Substitutions in a minibinder against riboflavin kinase

Target, riboflavin kinase: MSSLPHYAKGEVIKGFGRGSKELGIPTANYPEDVVNNLPENFAKGIYCGFASVDNGAVHKMVISIGWNPTYGNTTKSMETHIMNMNEGDFYGKELKIVILNYIRDEVKFTTIEALIETIHSDIKYADEELNKPEYEKYRSDNFFKA

Starting binder: MREFTAAEARRLFRRVARGYRGRWGGQEYYEFRLETDLSEAELRRLVRALREEAGVNAFIDKEGDVWFLVLEEEELARAAAVVERFLEQ

Co-folded model of the target and the binder:
Amino acid sequence: MSSLPHYAKGEVIKGFGRGSKELGIPTANYPEDVVNNLPENFAKGIYCGFASVDNGAVHKMVISIGWNPTYGNTTKSMETHIMNMNEGDFYGKELKIVILNYIRDEVKFTTIEALIETIHSDIKYADEELNKPEYEKYRSDNFFKA
Amino acid sequence: MREFTAAEARRLFRRVARGYRGRWGGQEYYEFRLETDLSEAELRRLVRALREEAGVNAFIDKEGDVWFLVLEEEELARAAAVVERFLEQ
């Protein structure tokens, strides 16, 4: 995809669901000013890449790119799940990400169980994909250094 | 277990819960954290009833709070019937 790799950084705003955190799927959300930097033709869907909070350790991540109806349906949204991060509260901290690979299109679910299973499948896919050597240069990218 | 309308369920949960909207891959869902004075034993029975009678994903988090997750209003309505029973005595 010609839009990848895509680099973004910004402060994390208060997101959703402490219950999602207990299910292993907490998300970090970007404010409008960060989301507005996405190319207008950036396809909606699920992607993977790397993330760092406050210039800390670089983690694998999976990210949902979609519409944000709260902002007039003209802007995309960016909701990031950072893998292997035990911190429950990263709000107000700087999140740096690089988006590297497309996983799948948006899908509507009829049960919460199916949604949760699919989120875990997205995480598993991203974890396996990001082990490939072609991505290692992004893990050590100077972007993640102060 | 009495039937709730979606409106009745929303009114109940505005009083006894805090709701959070989640979104992933274009799918929105809702998480509710119950704000009740129930004992730990009562909360465990409530979680079981939510799972078995309402058919919703429900659990107790590491802090001891009860949560349940829903995609649609029918699930919310079923959850309301269960929760009201435990709160109304």
């Amino acid at each position: 995809m010609s839009s990848l790799p895509h680099y973004a950084k910004g402060e994390v705003i208060k997101g959703f669901g402490r219950g999602s955190k207990e299910l292993g799927i907490p998300t970090a959300n970007y404010p409008e000013d960060v989301v507005n930097n996405l190319p207008e033709n950036f396809a909606k869907g699920i992607y993977c890449g790397f993330a760092s909070v406050d210039n800390g350790a670089v983690h694998k991540m999976v990210i949902s790119i979609g519409w944000n109806p709260t902002y007039g349906n003209t802007t995309k949204s960016m909701e990031t799940h950072i893998m292997n991060m035990n911190e429950g509260d990263f709000y107000g901290k700087e999140l740096k990400i690089v988006i590297l690979n497309y996983i799948r299109d948006e899908v509507k679910f009829t049960t919460i169980e199916a949604l949760i299973e699919t989120i875990h499948s997205d995480i598993k896919y991203a974890d396996e994909e990001l082990n490939k050597p072609e991505y290692e240069k992004y893990r050590s990218d100077n972007f993640f250094k102060a | 277990m009495r039937e709730f309308t979606a409106a009745e369920a929303r009114r109940l949960f505005r009083r006894v819960a805090r709701g959070y909207r989640g979104r992933w891959g274009g799918q929105e869902y809702y998480e509710f954290r119950l704000e009740t004075d129930l004992s730990e034993a009562e909360l465990r029975r409530l979680v079981r009833a939510l799972r078995e009678e309402a058919g919703v994903n429900a659990f107790i988090d590491k802090e001891g709070d009860v949560w349940f997750l829903v995609l649609e209003e029918e699930e919310l309505a079923r959850a309301a019937a269960v929760v009201e029973r435990f709160l109304e005595q």

All structures and effects reported here were computed rather than measured.

The first candidate changed binder glutamate 72 to leucine, and its predicted affinity was far higher than that of the starting baseline. On the fourth strand, Glu72 had only grazed target Thr110, whereas leucine lay against Phe109, Thr110, Thr111 and Ile112. This largely nonpolar patch probably suited a hydrocarbon better than a carboxylate, although binder Leu69 and Leu71 gave up some packing. The candidate became the baseline.

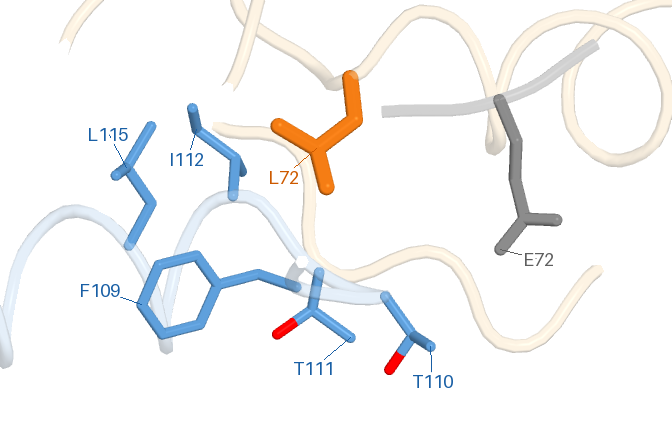
Glutamate 72 to leucine near target Phe109, Thr110, Thr111 and Ile112, with the old side chain gray and overlaid on the new pose, the new one orange and target residues blue. The close-ups each come from a single predicted structure, whose polar contacts are dashed; the text follows the consensus of the predictions, so the two can differ.

With glycine 22 to lysine and phenylalanine 59 to leucine, binding was expected to be stronger than the baseline's. Lys22, on the first strand, reached target Phe16 and hydrogen-bonded to the Gly17 backbone, both of which glycine had only brushed. On the third strand, Leu59 kept target Ile112 and traded Ile116 for Leu23 and Glu113, while binder Tyr29 picked up Ile116 and Ile119. Either substitution could have supplied the gain, and both were kept.

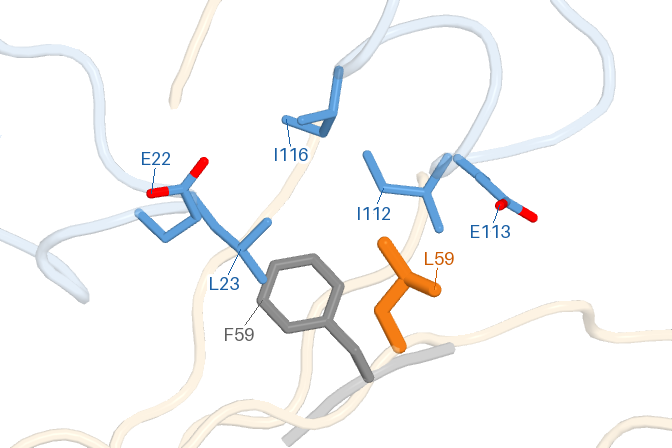
Phenylalanine 59 to leucine near target Leu23, Ile112, Glu113 and Ile116.

The glutamate 31 to lysine candidate performed on par with the baseline in the prediction. Glu31, on the second strand, had hydrogen-bonded to the backbone of target Ser20 and Gly24, while lysine made little contact with that loop. Those bonds apparently added little net benefit, and the baseline stood.

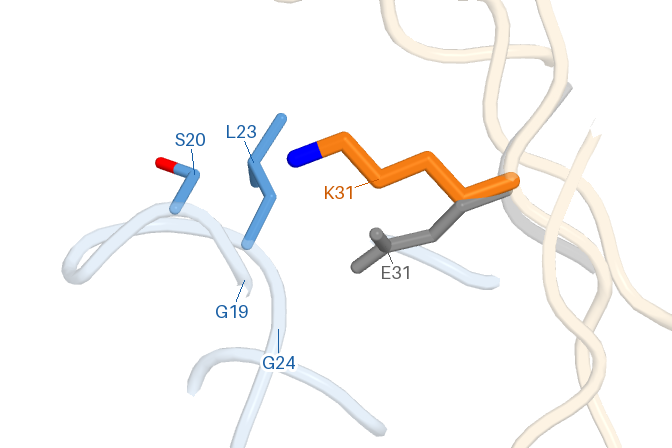
Glutamate 31 to lysine near target Gly19, Ser20, Leu23 and Gly24.

Glycine 25 to glutamate made predicted binding much weaker and was dropped. Gly25, in the loop between the first two strands, had hydrogen-bonded through its backbone to target Ser64. The variant could not be placed reliably, perhaps because the loop had no room for a side chain or needed glycine's flexibility.

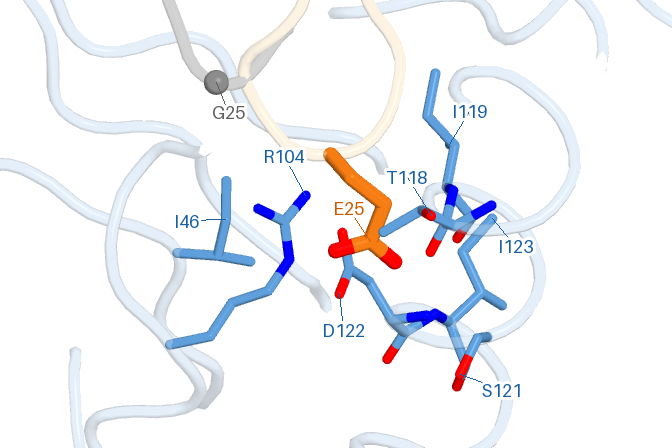
Glycine 25 to glutamate, overlaid on the earlier pose near target Ile46, Arg104, Ile119 and Asp122.

For arginine 23 to glutamine, the computed affinity seemed unchanged. On the first strand, arginine had touched target Phe16, formed a salt bridge with Glu79 and bonded to the Trp67 backbone. Glutamine hydrogen-bonded to Ser77 instead, suggesting that a neutral polar group could serve here. Arginine stayed.

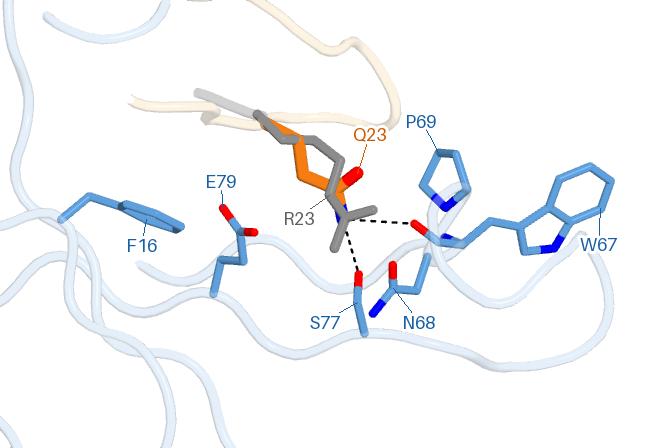
Arginine 23 to glutamine near target Phe16, Trp67, Ser77 and Glu79.

With glycine 25 to lysine, we expected much weaker binding than the baseline's. No dependable pose emerged to preserve the backbone bond to target Ser64. Since both charges fared badly, bulk or backbone geometry was a likelier cause than the sign of the charge. Glycine was retained.

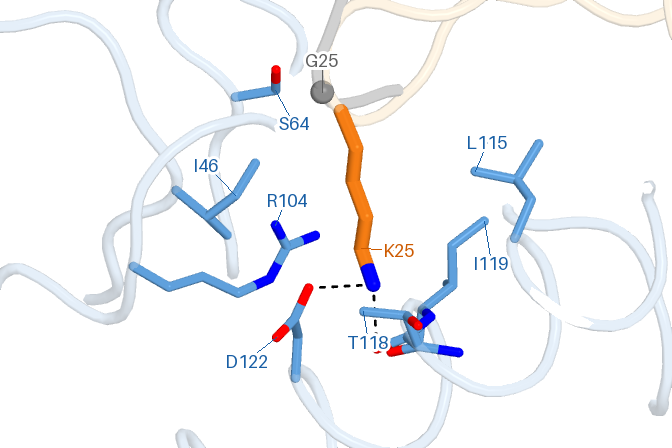
Glycine 25 to lysine near target Ile46, Ser64, Arg104 and Asp122.

The tyrosine 20 to threonine candidate outperformed the baseline in the model. On the first strand, tyrosine had rested on target Gly17 and Arg18, while threonine met Phe16. Binder Arg23, Glu31 and Asp61 gained hydrogen bonds to target Ser77, Ser20 and the Lys21 backbone, respectively, though Glu31 lost its bond to Gly24. The smaller residue may have let this target loop settle more favorably. The substitution was carried forward.

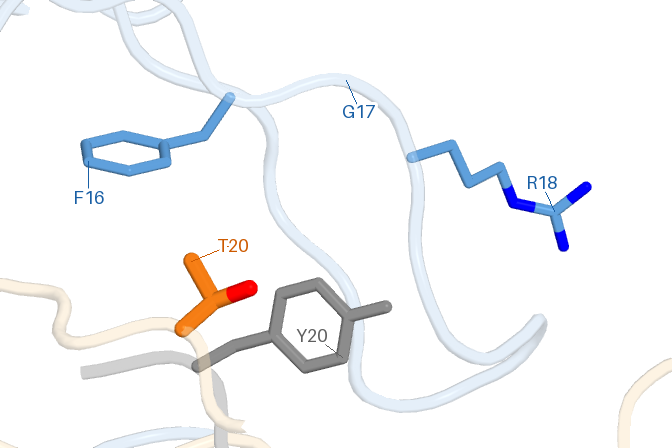
Tyrosine 20 to threonine near target Phe16, Gly17 and Arg18.

Asparagine 57 to glutamate made no real difference to predicted binding. Both residues leaned on target Thr111 from a binder loop, and the added charge found no evident partner. It was not kept.

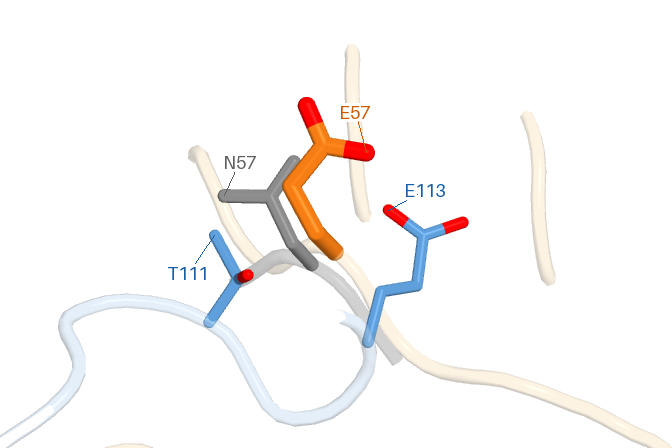
Asparagine 57 to glutamate near target Thr111 and Glu113.

Aspartate 61 to histidine with valine 70 to alanine left the modelled affinity about the same. On the third strand, histidine lost aspartate's hydrogen bonds to target Ser20, Lys21 and Glu22 but still touched Glu22 and Leu23. On the fourth, alanine reached target Leu23 and Ile112 as valine had. Removing an acid beside Glu22 may have offset the lost bonds. The baseline held.

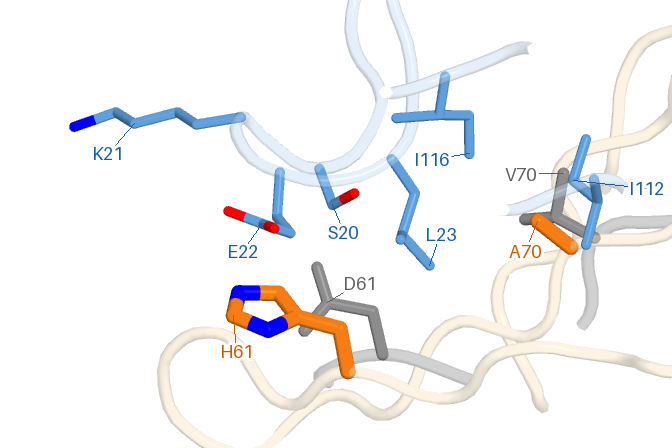
Aspartate 61 to histidine and valine 70 to alanine near target Ser20, Glu22, Leu23 and Ile112.

For arginine 11 to alanine with asparagine 57 to glutamate, expected binding matched the baseline's. Position 11, in the first helix, had no lasting target contact in either form, and Glu57 again rested on target Thr111. Neither was adopted.

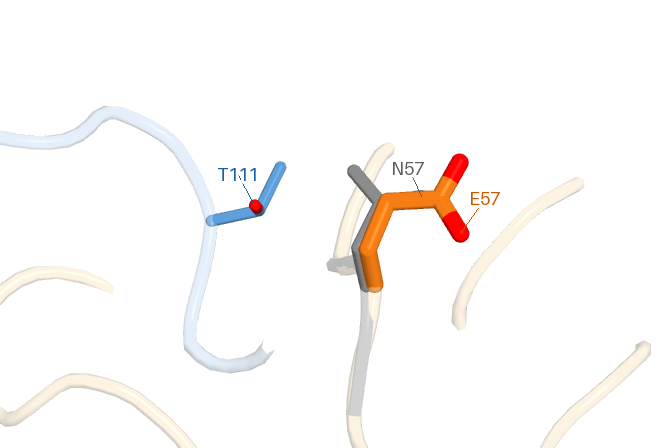
Asparagine 57 to glutamate beside target Thr111.

The candidate with tyrosine 29 to glutamate and asparagine 57 to aspartate performed far worse than the baseline in the prediction and was discarded. Its pose was too uncertain to interpret. Tyr29, on the second strand, had covered target Ile112, Leu115, Ile116 and Ile119, a hydrophobic helix face ill suited to a charge. Since position 57, beside target Thr111, had tolerated an acid, losing tyrosine was the likelier cause, though it was not tested alone.

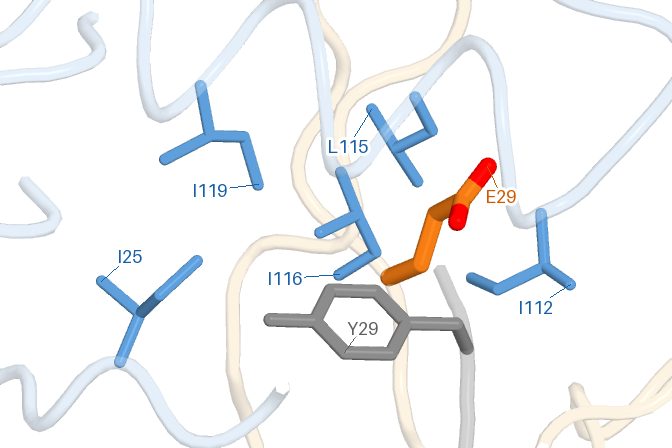
Tyrosine 29 to glutamate, overlaid on the earlier pose near target Ile112, Leu115, Ile116 and Ile119.

Phenylalanine 68 to glutamate weakened predicted binding. This fourth-strand position still lay against target Gly19 and Ser20, and even gained a bond to the Ser20 backbone. However, binder Asp61 now sat close to the like-charged target Glu22, and binder Thr20 lost target Phe16. The ring may have supported this loop better than an acid could, and it was retained.

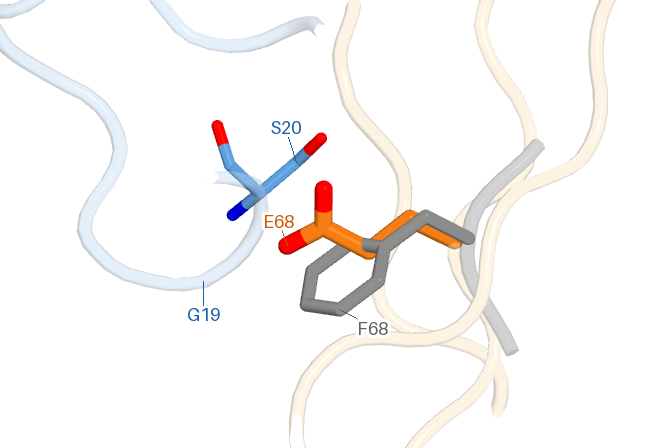
Phenylalanine 68 to glutamate near target Gly19 and Ser20.

For phenylalanine 32 to valine, the computed affinity was lower than the baseline's. Neither side chain on the second strand consistently touched the target, and contacts elsewhere were both gained and lost. An effect on the binder's own fold was possible, but the interface gave no clear explanation. Phe32 stayed.

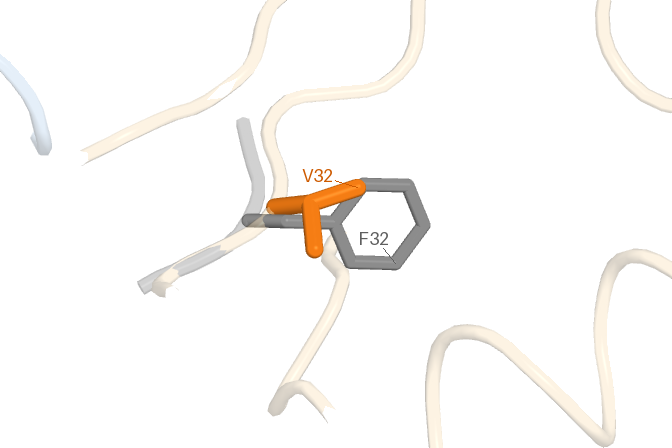
Phenylalanine 32 to valine, with no target residue near enough to show.

With glutamate 31 to phenylalanine and valine 70 to alanine, we expected binding on par with the baseline's. Phe31 exchanged hydrogen bonds to target Ser20 for packing along Gly19, Leu23 and Gly24, while Ala70 kept Ile112 but lost Leu23. Nonpolar contact may have compensated for the polar bonds. The pair was set aside.

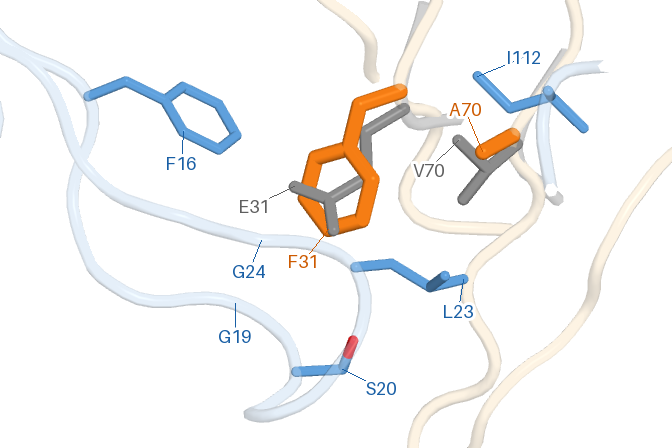
Glutamate 31 to phenylalanine and valine 70 to alanine near target Gly19, Ser20, Leu23, Gly24 and Ile112.

The glutamate 75 to tryptophan candidate was predicted to perform worse than the baseline and was dropped. From the third helix, both residues merely skimmed target Thr110, so the large ring gained no packing. Binder Arg23 lost its salt bridge to target Glu79, but the local contacts did not explain the decline.

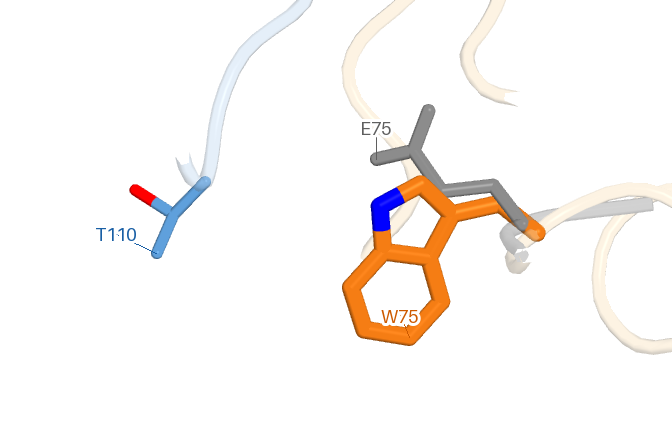
Glutamate 75 to tryptophan beside target Thr110.

Glutamate 31 to phenylalanine with leucine 59 to tyrosine made modelled binding much weaker. Phe31 lay on target Leu23 and Gly24 without the Ser20 bonds, and Tyr59 touched Leu23, Ile112 and Glu113 as leucine had. Binder Asp61 lost its bonds to the target Lys21 and Glu22 backbone. Since Phe31 had been tolerated earlier, crowding by tyrosine, alone or with that ring, was a plausible cause. Neither was kept.

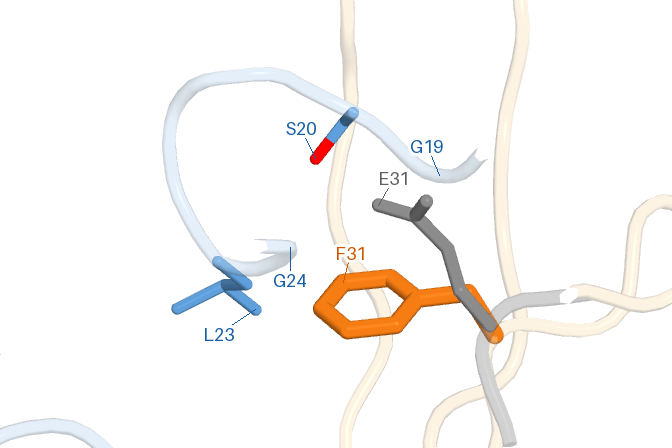
Glutamate 31 to phenylalanine near target Gly19, Ser20, Leu23 and Gly24.

Glutamate 31 to phenylalanine with valine 70 to leucine seemed to leave predicted affinity unchanged. Phe31 again gave up the bonds to target Ser20, resting on Gly19 and Gly24, while Leu70 added Ile116 to valine's contacts with Leu23 and Ile112. Position 70 thus appeared to accept aliphatic residues of several sizes. The baseline remained.

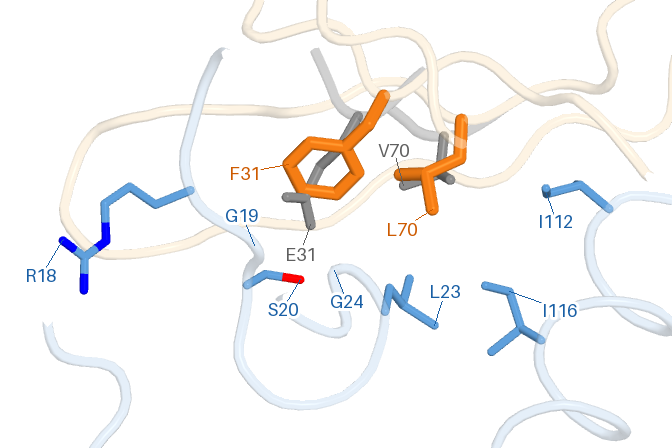
Glutamate 31 to phenylalanine and valine 70 to leucine near target Gly19, Leu23, Gly24, Ile112 and Ile116.

For leucine 71 to valine, expected binding was weaker than the baseline's. Both fourth-strand residues had only marginal contact with target Ile112. Binder Arg23 lost its salt bridge to target Glu79, and binder Glu31 a bond to target Ser20, suggesting an indirect effect. Leucine was retained.

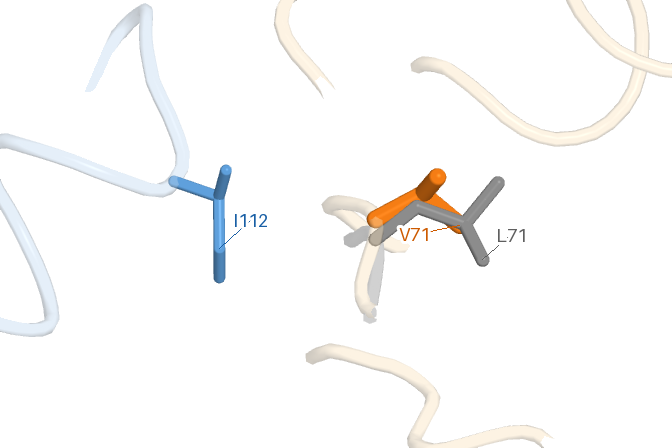
Leucine 71 to valine beside target Ile112.

The candidate with leucine 72 to methionine and glutamate 75 to glutamine fell below the baseline in the prediction. Methionine kept target Ile112 and reached Leu115 but left Thr110 and Thr111, while Gln75 lost the faint contact with Thr110. Binder Glu74 also lost its salt bridge to target Lys108. Leucine's branched shape may have fitted better, but the two effects could not be separated, and neither substitution was kept.

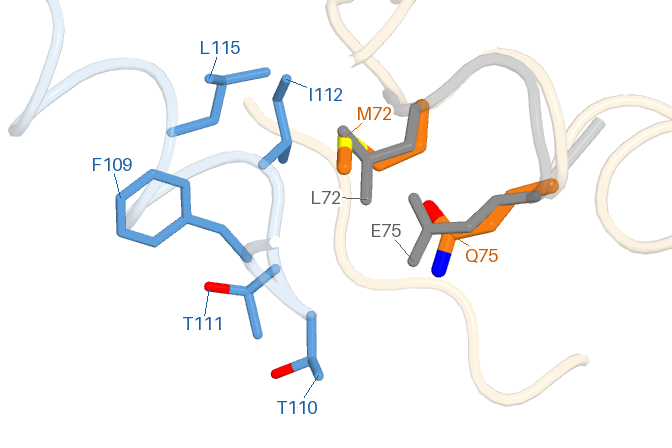
Leucine 72 to methionine and glutamate 75 to glutamine near target Thr110, Thr111, Ile112 and Leu115.

The best design carried Thr20, Lys22, Leu59 and Leu72. Its modelled interface was confident, and its predicted binding far stronger than the starting binder's.

Final binder: MREFTAAEARRLFRRVARGTRKRWGGQEYYEFRLETDLSEAELRRLVRALREEAGVNALIDKEGDVWFLVLLEEELARAAAVVERFLEQ

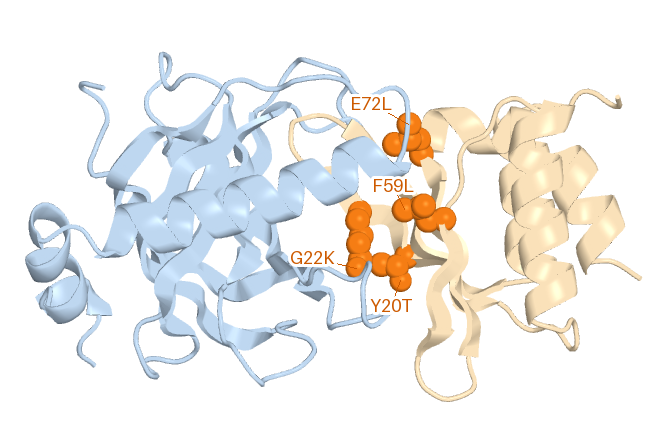
The final complex, with the target pale blue, the binder pale orange and the side chains differing from the start as orange spheres.

Overall, the predictions favored nonpolar coverage around target Ile112, with leucine at binder position 72, Tyr29 along the hydrophobic helix face, and aliphatic residues at 59 and 70. Binder Trp24, never substituted, sat among target Ile46, Val62, Ile63, His81 and Ile119 and hydrogen-bonded to Asp122. Beside it, the models preferred glycine at 25. Along the target loop from Phe16 to Gly24, they favored threonine over tyrosine at binder position 20 and phenylalanine over glutamate at 68, while positions 23, 31, 57 and 61 tolerated the alternatives seen in the neutral candidates. They disfavored charged side chains at 25, glutamate at 72 and probably at 29, and paired aromatics at 31 and 59. Binder Phe32, Leu71 and Glu75 also appeared best left alone, despite touching the target little or not at all.